The surface that this nanobody covered ran across two strands, a neighbouring helix and the loop following that helix, and it mixed acidic side chains with hydrophobic ones. It belonged to a DUF982 domain-containing protein from Rhizobiaceae. All structures here, and every shift in binding, came from computation and were never checked by experiment.

Target sequence: MTTHKTGKWLRAVFVEIEFEEETAVLQIDNTREAAECLSNLWPYDDGIEFLNAVRLCSAAMDGRTDDESARVAFMAAAMEADIAVPIH

Starting nanobody: DVQLVESGGGLVQAGGSLRLSCAASGFTFSDHYMYWGRQAPGKGREWVSGISSGGSTIAYASSVKGRFTISRDNAKNTLYLQMNNLKPEDTALYYCARITLIGGRRFAYWGQGTQVTVSS

A model of the two together, with the target as the first chain:
Amino acid sequence: MTTHKTGKWLRAVFVEIEFEEETAVLQIDNTREAAECLSNLWPYDDGIEFLNAVRLCSAAMDGRTDDESARVAFMAAAMEADIAVPIH
Amino acid sequence: DVQLVESGGGLVQAGGSLRLSCAASGFTFSDHYMYWGRQAPGKGREWVSGISSGGSTIAYASSVKGRFTISRDNAKNTLYLQMNNLKPEDTALYYCARITLIGGRRFAYWGQGTQVTVSS
């Protein structure tokens, strides 16, 4: 009952993730789910922006930086992996 | 020991509904993105719907959007798929899956599946 999400972003980031032979667009709007996406769903694990996003998402969840820094890093990682989806 | 056990399949007439369940064990269910896939006879696997660990990010394949609803109950380690307005084209073995990233590659763990058969 007491589980709540902290680290909500003011603007979501949309990423294309391949599942089986299809692509789904995921709306990521908080740091915890961004970290989950990086650790579970990312297409590569060796990009400079990927590693920075892992570090900053972890830091933000620990309260060592802000969630907007995590969001910006996540967007950069998505662009590096060529999975970022522009919205409107 | 990771286990995913699907249930709730069966025979249903077109237009009908079914609710699938997937009981998870052997890992921290609440830390993982989960999805439903399906495989029709003679066809490859098709992703159907996915849901984030906290349940706030949900996506559907275009073929099921508006008819299927994915959900999860992290307290019960269970993933669900409510399927409404079923069509013969939905006939398939339905399985739930967990993805793990190992060495830069994604690996899916999936269950045995539950058969859904939609008669016209």
């Amino acid at each position: 009952m007491t589980t709540h999400k902290t680290g909500k972003w003011l603007r979501a980031v949309f990423v294309e993730i391949e599942f089986e032979e299809e692509t789904a667009v995921l709306q990521i709007d908080n740091t915890r789910e961004a970290a989950e996406c990086l650790s579970n769903l990312w297409p590569y694990d060796d990009g400079i922006e990927f590693l920075n996003a892992v570090r900053l998402c972890s830091a933000a969840m620990d309260g060592r930086t802000d969630d907007e820094s995590a969001r910006v890093a996540f967007m950069a990682a998505a662009m590096e992996a060529d999975i970022a989806v522009p919205i409107h | 020991d990771v286990q995913l056990v699907e249930s709730g399949g069966g025979l249903v007439q077109a237009g009908g509904s079914l609710r699938l369940s997937c009981a998870a064990s052997g890992f921290t269910f609440s830390d993982h993105y989960m999805y439903w896939g399906r495989q029709a006879p003679g066809k490859g696997r098709e992703w159907v719907s996915g849901i984030s660990s906290g349940g706030s990010t949900i996506a559907y394949a275009s073929s099921v959007k508006g008819r299927f609803t994915i959900s999860r109950d992290n307290a019960k380690n269970t993933l669900y798929l409510q399927m409404n307005n079923l069509k013969p084209e939905d006939t398939a073995l339905y399985y739930c899956a967990r993805i793990t990233l190992i060495g830069g590659r994604r690996f899916a763990y999936w269950g045995q599946g539950t058969q859904v058969t939609v008669s016209s």

Residues were numbered sequentially along each chain, without an antibody numbering scheme. Each design was built on, and compared with, the best one so far, called the baseline.

The first design, Y33->F/T57->S in the binder's CDR1 and CDR2, was predicted to impair binding. It removed a hydroxyl from one side chain and a methyl from the other. Neither it nor the starting nanobody could be placed reliably on the target, so no contacts explained the loss, and the start remained the baseline.

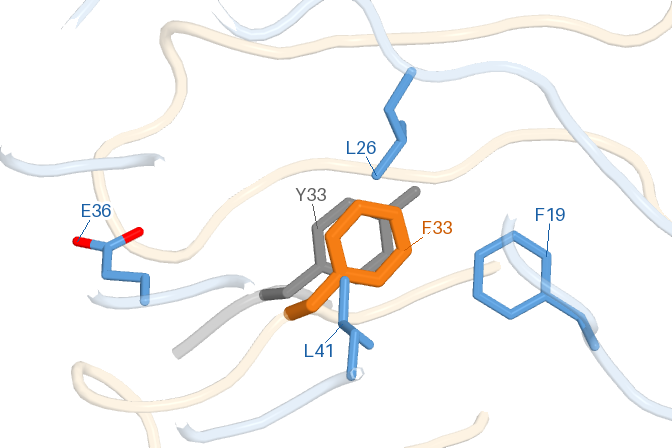
Binder change Y33->F, with the old side chain in gray, the new one in orange and target F19, L26, E36 and L41 in blue. Only one of the repeated predictions is pictured each time, with dashes for its possible hydrogen bonds; the discussion ignores those that don't recur across predictions.

With G104->D in CDR3, predicted affinity fell. Aspartate added a negative charge and restricted a flexible backbone, either of which might have mattered, but the binding geometry was still too uncertain to say.

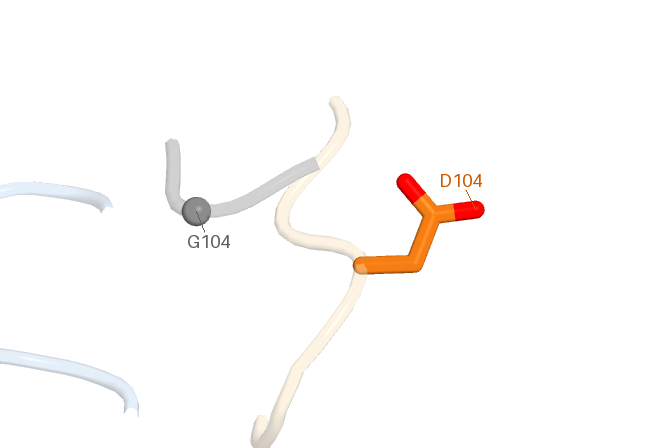
Binder change G104->D, with the old binder laid onto the new pose and no target residue near enough to draw.

L101->R, also in CDR3, raised predicted affinity and became the baseline. A well-defined complex now emerged, in which the arginine lay against target W42 and hydrogen-bonded to its backbone. Leucine had no side-chain donor to offer, so this bond plausibly helped anchor the loop.

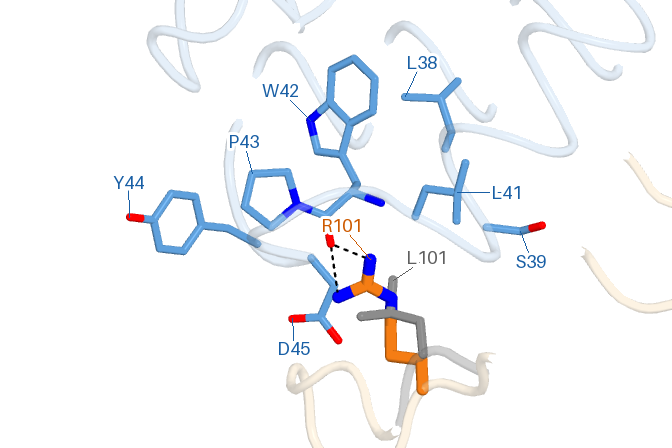
Binder change L101->R beside target L38, S39 and the stretch from L41 to D45.

Y33->L/Y35->W in CDR1 was predicted to impair binding severely. In the baseline, binder Y33 rested on target F19 and L41, while binder Y35 lay against F19 and E20 and hydrogen-bonded to the latter. The new design had no dependable placement. A lost ring, extra bulk or a missing hydroxyl could each have spoiled the fit.

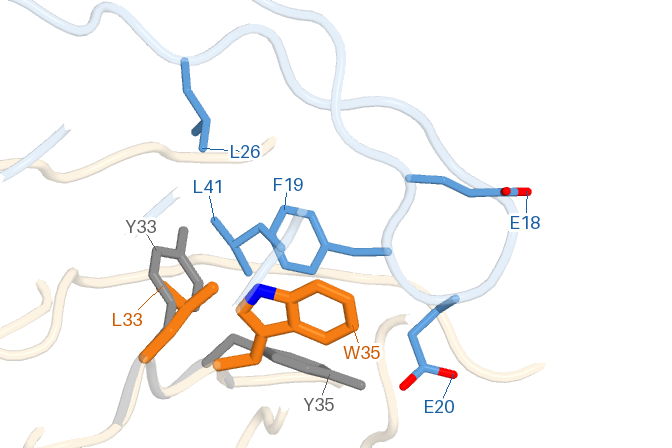
Binder changes Y33->L/Y35->W, overlaid on the baseline pose near target E18, F19, E20, L26 and L41.

After D31->N/Y33->N in CDR1, predicted affinity dropped steeply, and the complex again became uncertain. Binder D31 had only grazed target N40. The likelier cause was therefore the small polar asparagine replacing a ring on target F19 and L41, although the two changes were not separated.

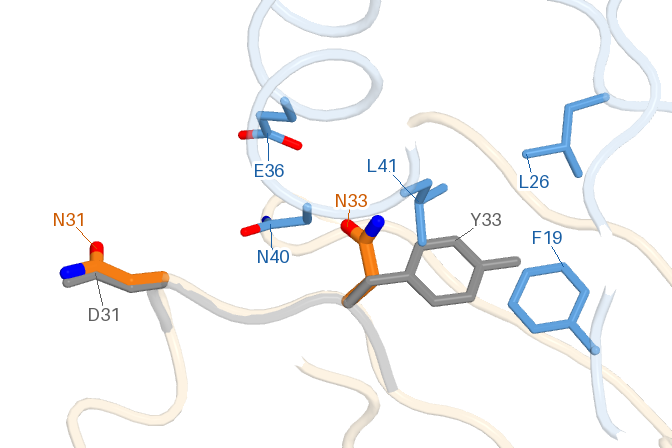
Binder changes D31->N/Y33->N, overlaid on the baseline pose near target F19, L26, E36, N40 and L41.

H32->Y in CDR1 left predicted affinity essentially unchanged and was not kept. The histidine had brushed target N40, and the tyrosine just reached target E36, as suited a position on the rim of the interface.

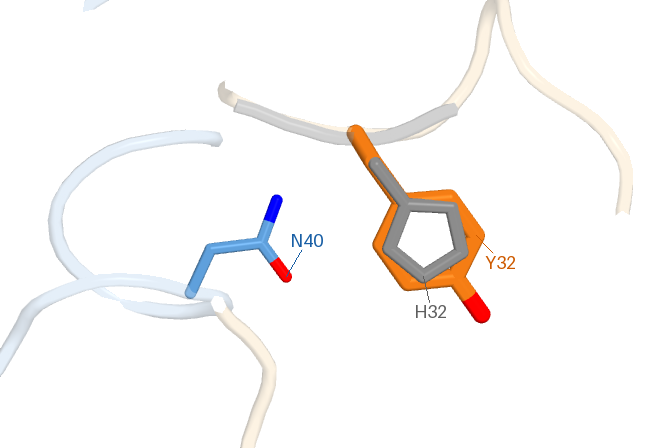
Binder change H32->Y beside target N40.

In CDR2, S56->Y/T57->F caused a large fall in predicted affinity. Both original residues had hydrogen-bonded to target E33, and with two aromatics in their place no reliable pose remained. Short hydroxyl side chains could gather around one carboxylate, whereas the rings probably crowded it.

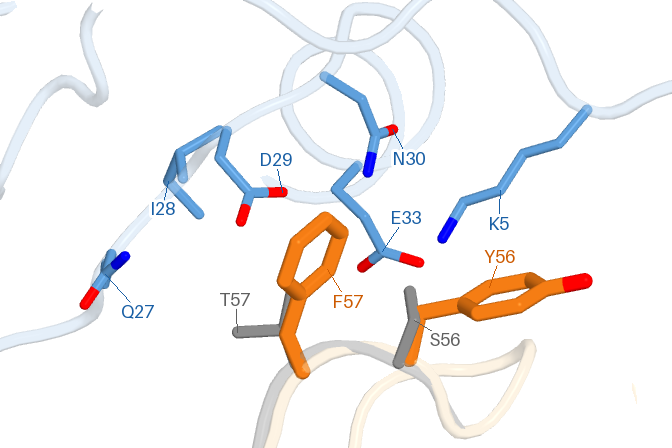
Binder changes S56->Y/T57->F, overlaid on the baseline pose near target K5, Q27 to N30, and E33.

S53->G in the same loop was predicted to improve binding and was carried forward. The serine had hydrogen-bonded to target E36, and glycine did so through its backbone. Elsewhere, binder Y33 gained packing against target L26 and a backbone hydrogen bond to N40, and binder framework residue Y95 gained a hydrogen bond to target E20. Removing the side chain may have let the nanobody settle closer.

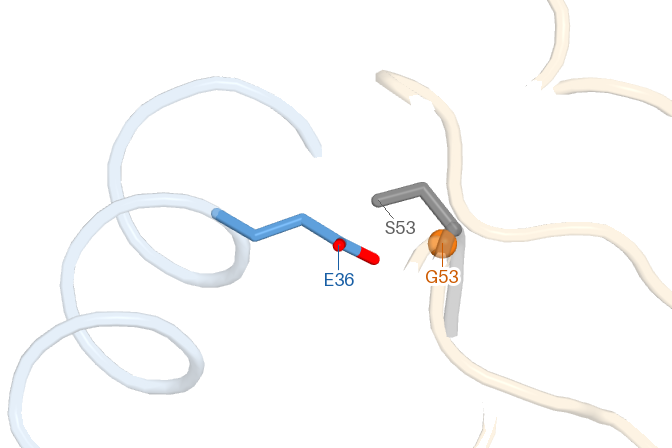
Binder change S53->G beside target E36.

With H32->Y/I99->F, in CDR1 and CDR3, predicted affinity rose, and both changes joined the baseline. Position 32 stayed in faint contact with target E36 and N40. Phenylalanine at 99 met the same target residues as isoleucine, F19 and L41, while binder T57 lost its packing against target L26. Since H32->Y had been neutral on an earlier baseline, fuller coverage of this hydrophobic patch by the ring seemed the likelier explanation.

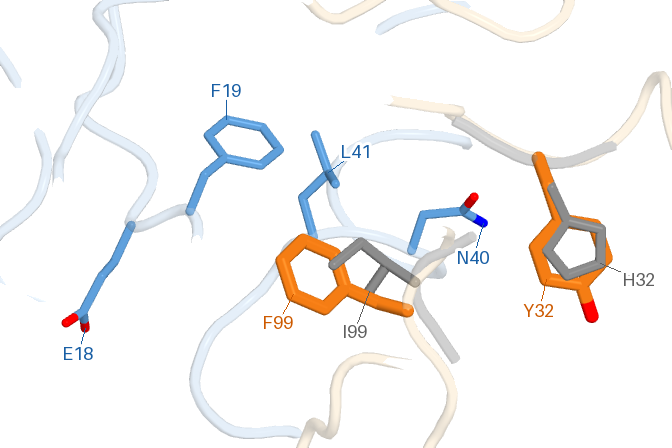
Binder changes H32->Y/I99->F with target E18, F19, N40 and L41.

S52->K in CDR2 lowered predicted affinity. The serine had hydrogen-bonded to target E33; lysine formed salt bridges with target D29 and E33 and a hydrogen bond to the Q27 backbone. However, binder Y33 came off target F19, binder W47 left target A24, and binder G53 lost its bond to target E36, which now lay near the like charge of binder D31. Accommodating the long side chain apparently cost more than the salt bridges returned.

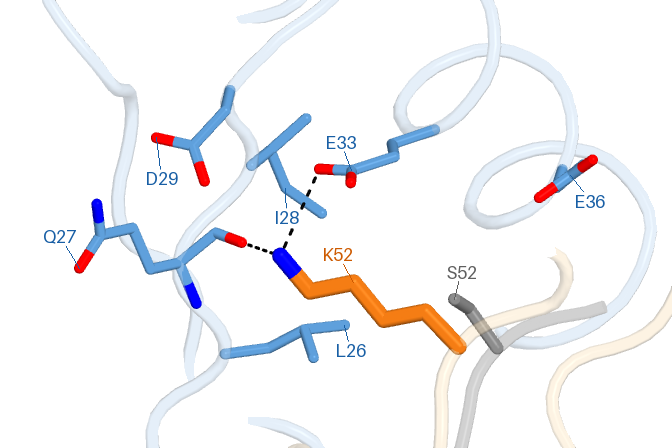
Binder change S52->K among target L26 to D29, E33 and E36.

Y33->F/G55->R, in CDR1 and CDR2, was predicted to improve binding and became the baseline. Phenylalanine kept the tyrosine's contacts with target F19, L26, N40 and L41 and added a backbone hydrogen bond to E36, while binder T57 returned to target L26. Neither residue at 55 had a lasting partner. A less polar ring may have suited the patch, or arginine may have favored the acidic target from a distance; the design did not separate these effects.

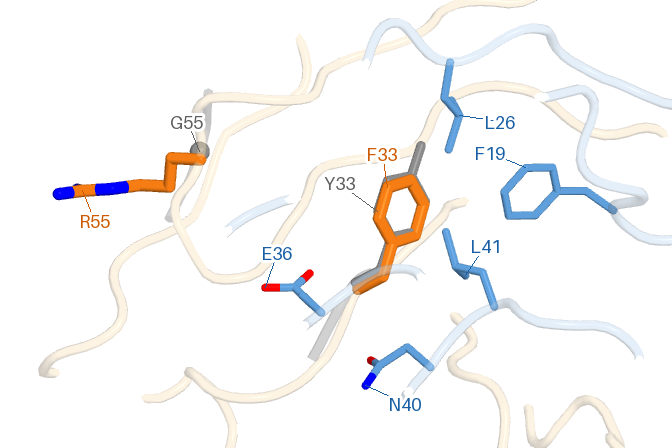
Binder changes Y33->F/G55->R with target F19, L26, E36, N40 and L41.

R106->T in CDR3 made predicted affinity fall. Arginine had lain along target L41 and hydrogen-bonded to the backbones of E18 and L41, whereas threonine only skimmed target W42. Binder G54 gained a backbone bond to target E36, and binder D31 lost one to target N40. Threonine was presumably too short to bridge strand and helix.

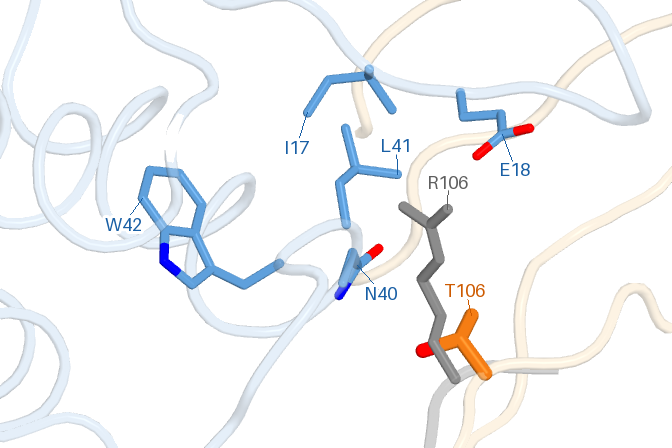
Binder change R106->T near target I17, E18, N40, L41 and W42.

The CDR3 pair R101->D/R106->V was predicted to impair binding greatly. It removed both arginines that bonded to the target backbone, at W42 for the first and at E18 and L41 for the second, and no trustworthy complex remained. Binder R101 had also rested against target D45, which an aspartate would probably have repelled.

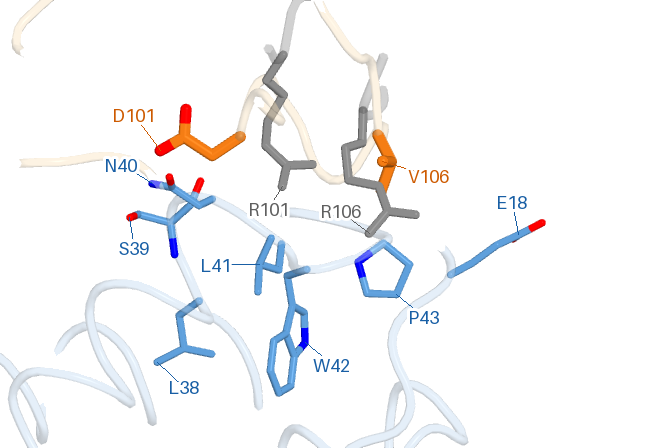
Binder changes R101->D/R106->V, overlaid on the baseline pose near target E18 and L38 to P43.

For S56->K/F99->R, in CDR2 and CDR3, predicted affinity declined. Lysine still touched target E33 but lacked the serine's hydrogen bond. Arginine at 99 gave up target F19 and bonded to the backbones of E18 and L41, while binder R106 exchanged its bond to the E18 backbone for a salt bridge. Binder D31 and F33 also lost contacts with target N40. The new polar interactions seemingly could not repay these losses.

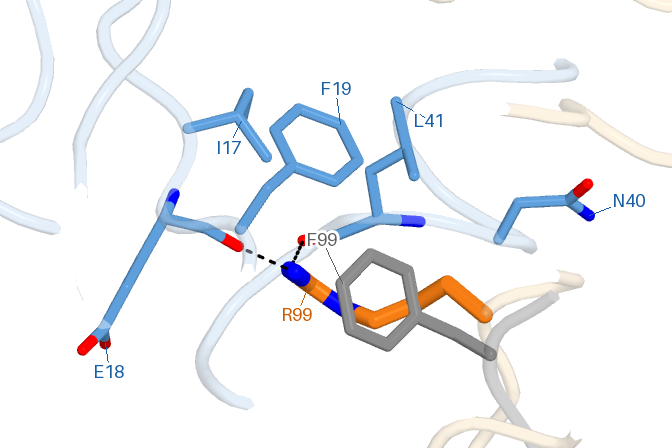
Binder change F99->R near target I17, E18, F19, N40 and L41.

F99->T/G104->N in CDR3 was predicted to impair binding. Threonine still reached target F19 and L41 and added a hydrogen bond to the N40 backbone, while position 104 stayed at the fringe near target P43 and D45. Binder F33 lost its packing against target N40. A smaller hydrophobic surface at 99 was a plausible cause, though so was the loss of glycine at 104.

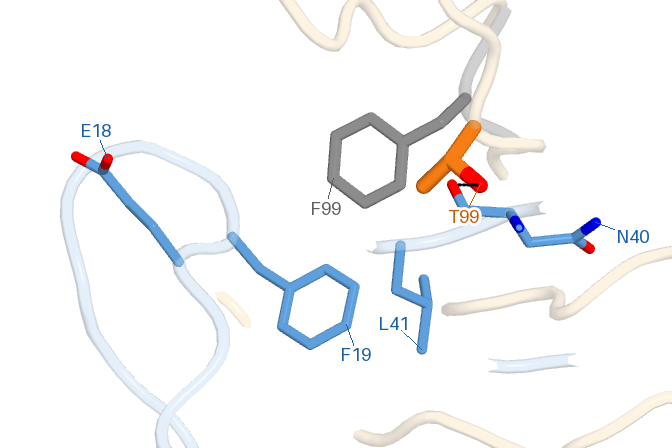
Binder change F99->T near target E18, F19, N40 and L41.

T57->S/R101->K, in CDR2 and CDR3, reduced predicted affinity. Serine kept the hydrogen bond to target E33 and added one to the Q27 backbone, but no longer leaned on L26. Lysine lost the bond to the target W42 backbone and made only glancing contacts. Positive charge alone thus seemed a poor substitute for arginine's broad guanidinium group, though either change could have contributed.

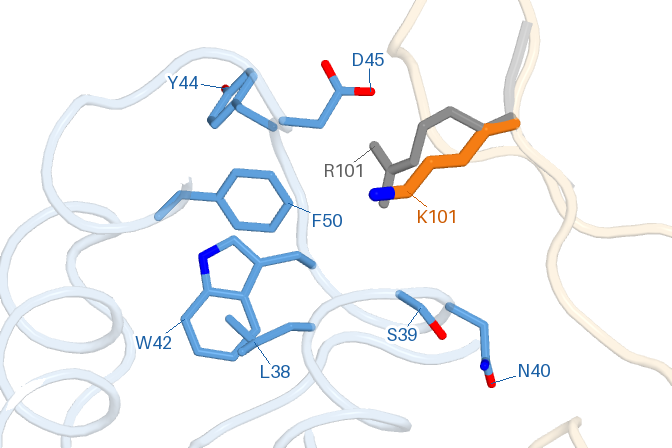
Binder change R101->K near target L38, S39, W42, D45 and F50.

With R101->T alone, predicted affinity fell. Threonine made no persistent contact, forfeiting the arginine's hold on target W42 and D45, and binder F33 again lost its packing against target N40. This single change supported the view that position 101 needed reach as well as a hydrogen-bond donor.

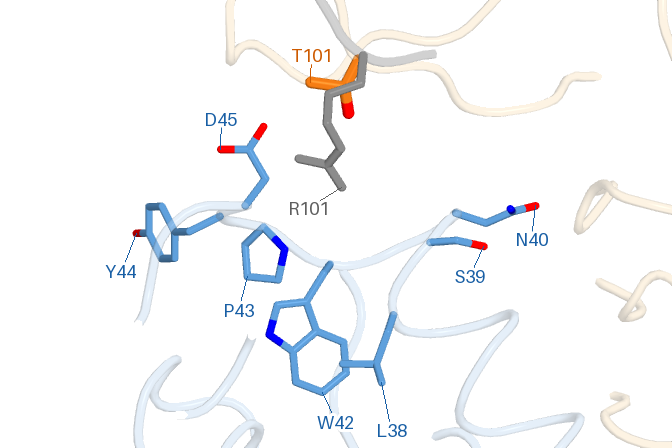
Binder change R101->T near target L38 to N40 and W42 to D45.

F33->V in CDR1 sent predicted affinity sharply down. The ring had spanned target F19, L26, N40 and L41, and with valine the nanobody could no longer be positioned with confidence. Hydrophobicity was evidently not enough: the site appeared to need a broad, flat side chain touching both strands and helix.

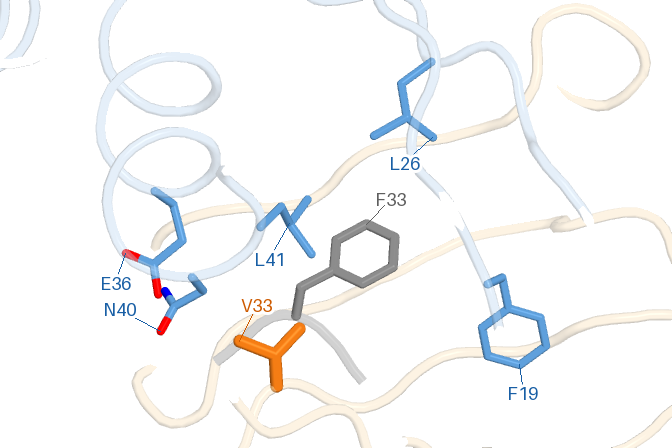
Binder change F33->V among target F19, L26, E36, N40 and L41.

A108->S in CDR3 made no appreciable difference to predicted affinity and was not adopted. Alanine had no regular partner, and serine scarcely reached target E20, suggesting a peripheral position.

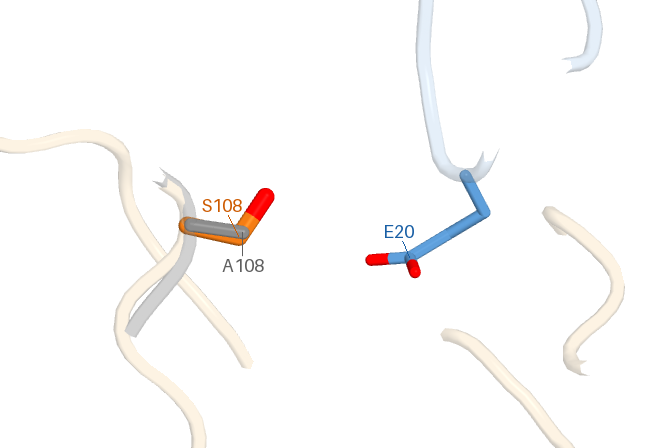
Binder change A108->S beside target E20.

The best design overall was therefore the baseline carrying H32->Y/Y33->F/S53->G/G55->R/I99->F/L101->R. It had a confidently modelled interface and was predicted to bind far better than the start.

Final sequence: DVQLVESGGGLVQAGGSLRLSCAASGFTFSDYFMYWGRQAPGKGREWVSGISGGRSTIAYASSVKGRFTISRDNAKNTLYLQMNNLKPEDTALYYCARFTRIGGRRFAYWGQGTQVTVSS

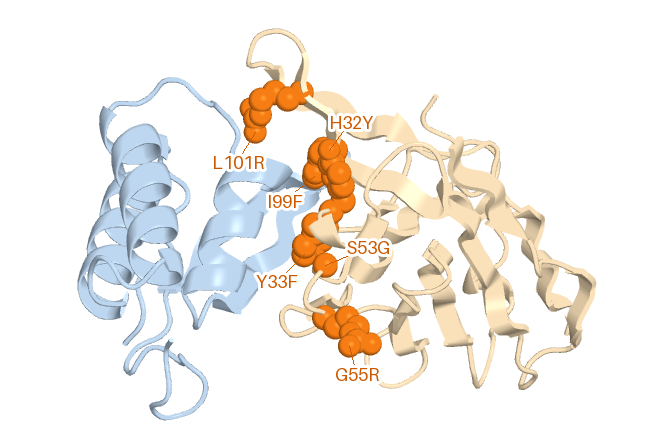
The whole final complex, with the target in pale blue, the binder in pale orange and side chains that differ from the start as orange spheres.

Taken together, the predictions favored an aromatic core over the target's F19, L26 and L41. Binder F33 was central, with F99 and Y35 alongside, while framework W47 covered target F19 and A24 and framework R45 and Y95 met target E20. Around that core, they favored arginines at binder 101 and 106, long enough to hydrogen-bond to the target backbone at W42, E18 and L41. In CDR2 they favored small residues: hydroxyl side chains at 52, 56 and 57 around target E33, and glycine at 53 against target E36. Binder positions 32 and 108 tolerated the substitutions tried.

The predictions argued against non-aromatic residues at binder 33, replacing either anchoring arginine, and putting long or bulky side chains next to target E33, even when they formed salt bridges. Less directly, they also disfavored polar residues at binder 99 and giving up the glycine at 104. On this acidic surface, positive charge appeared useful only where it left the hydrophobic core undisturbed.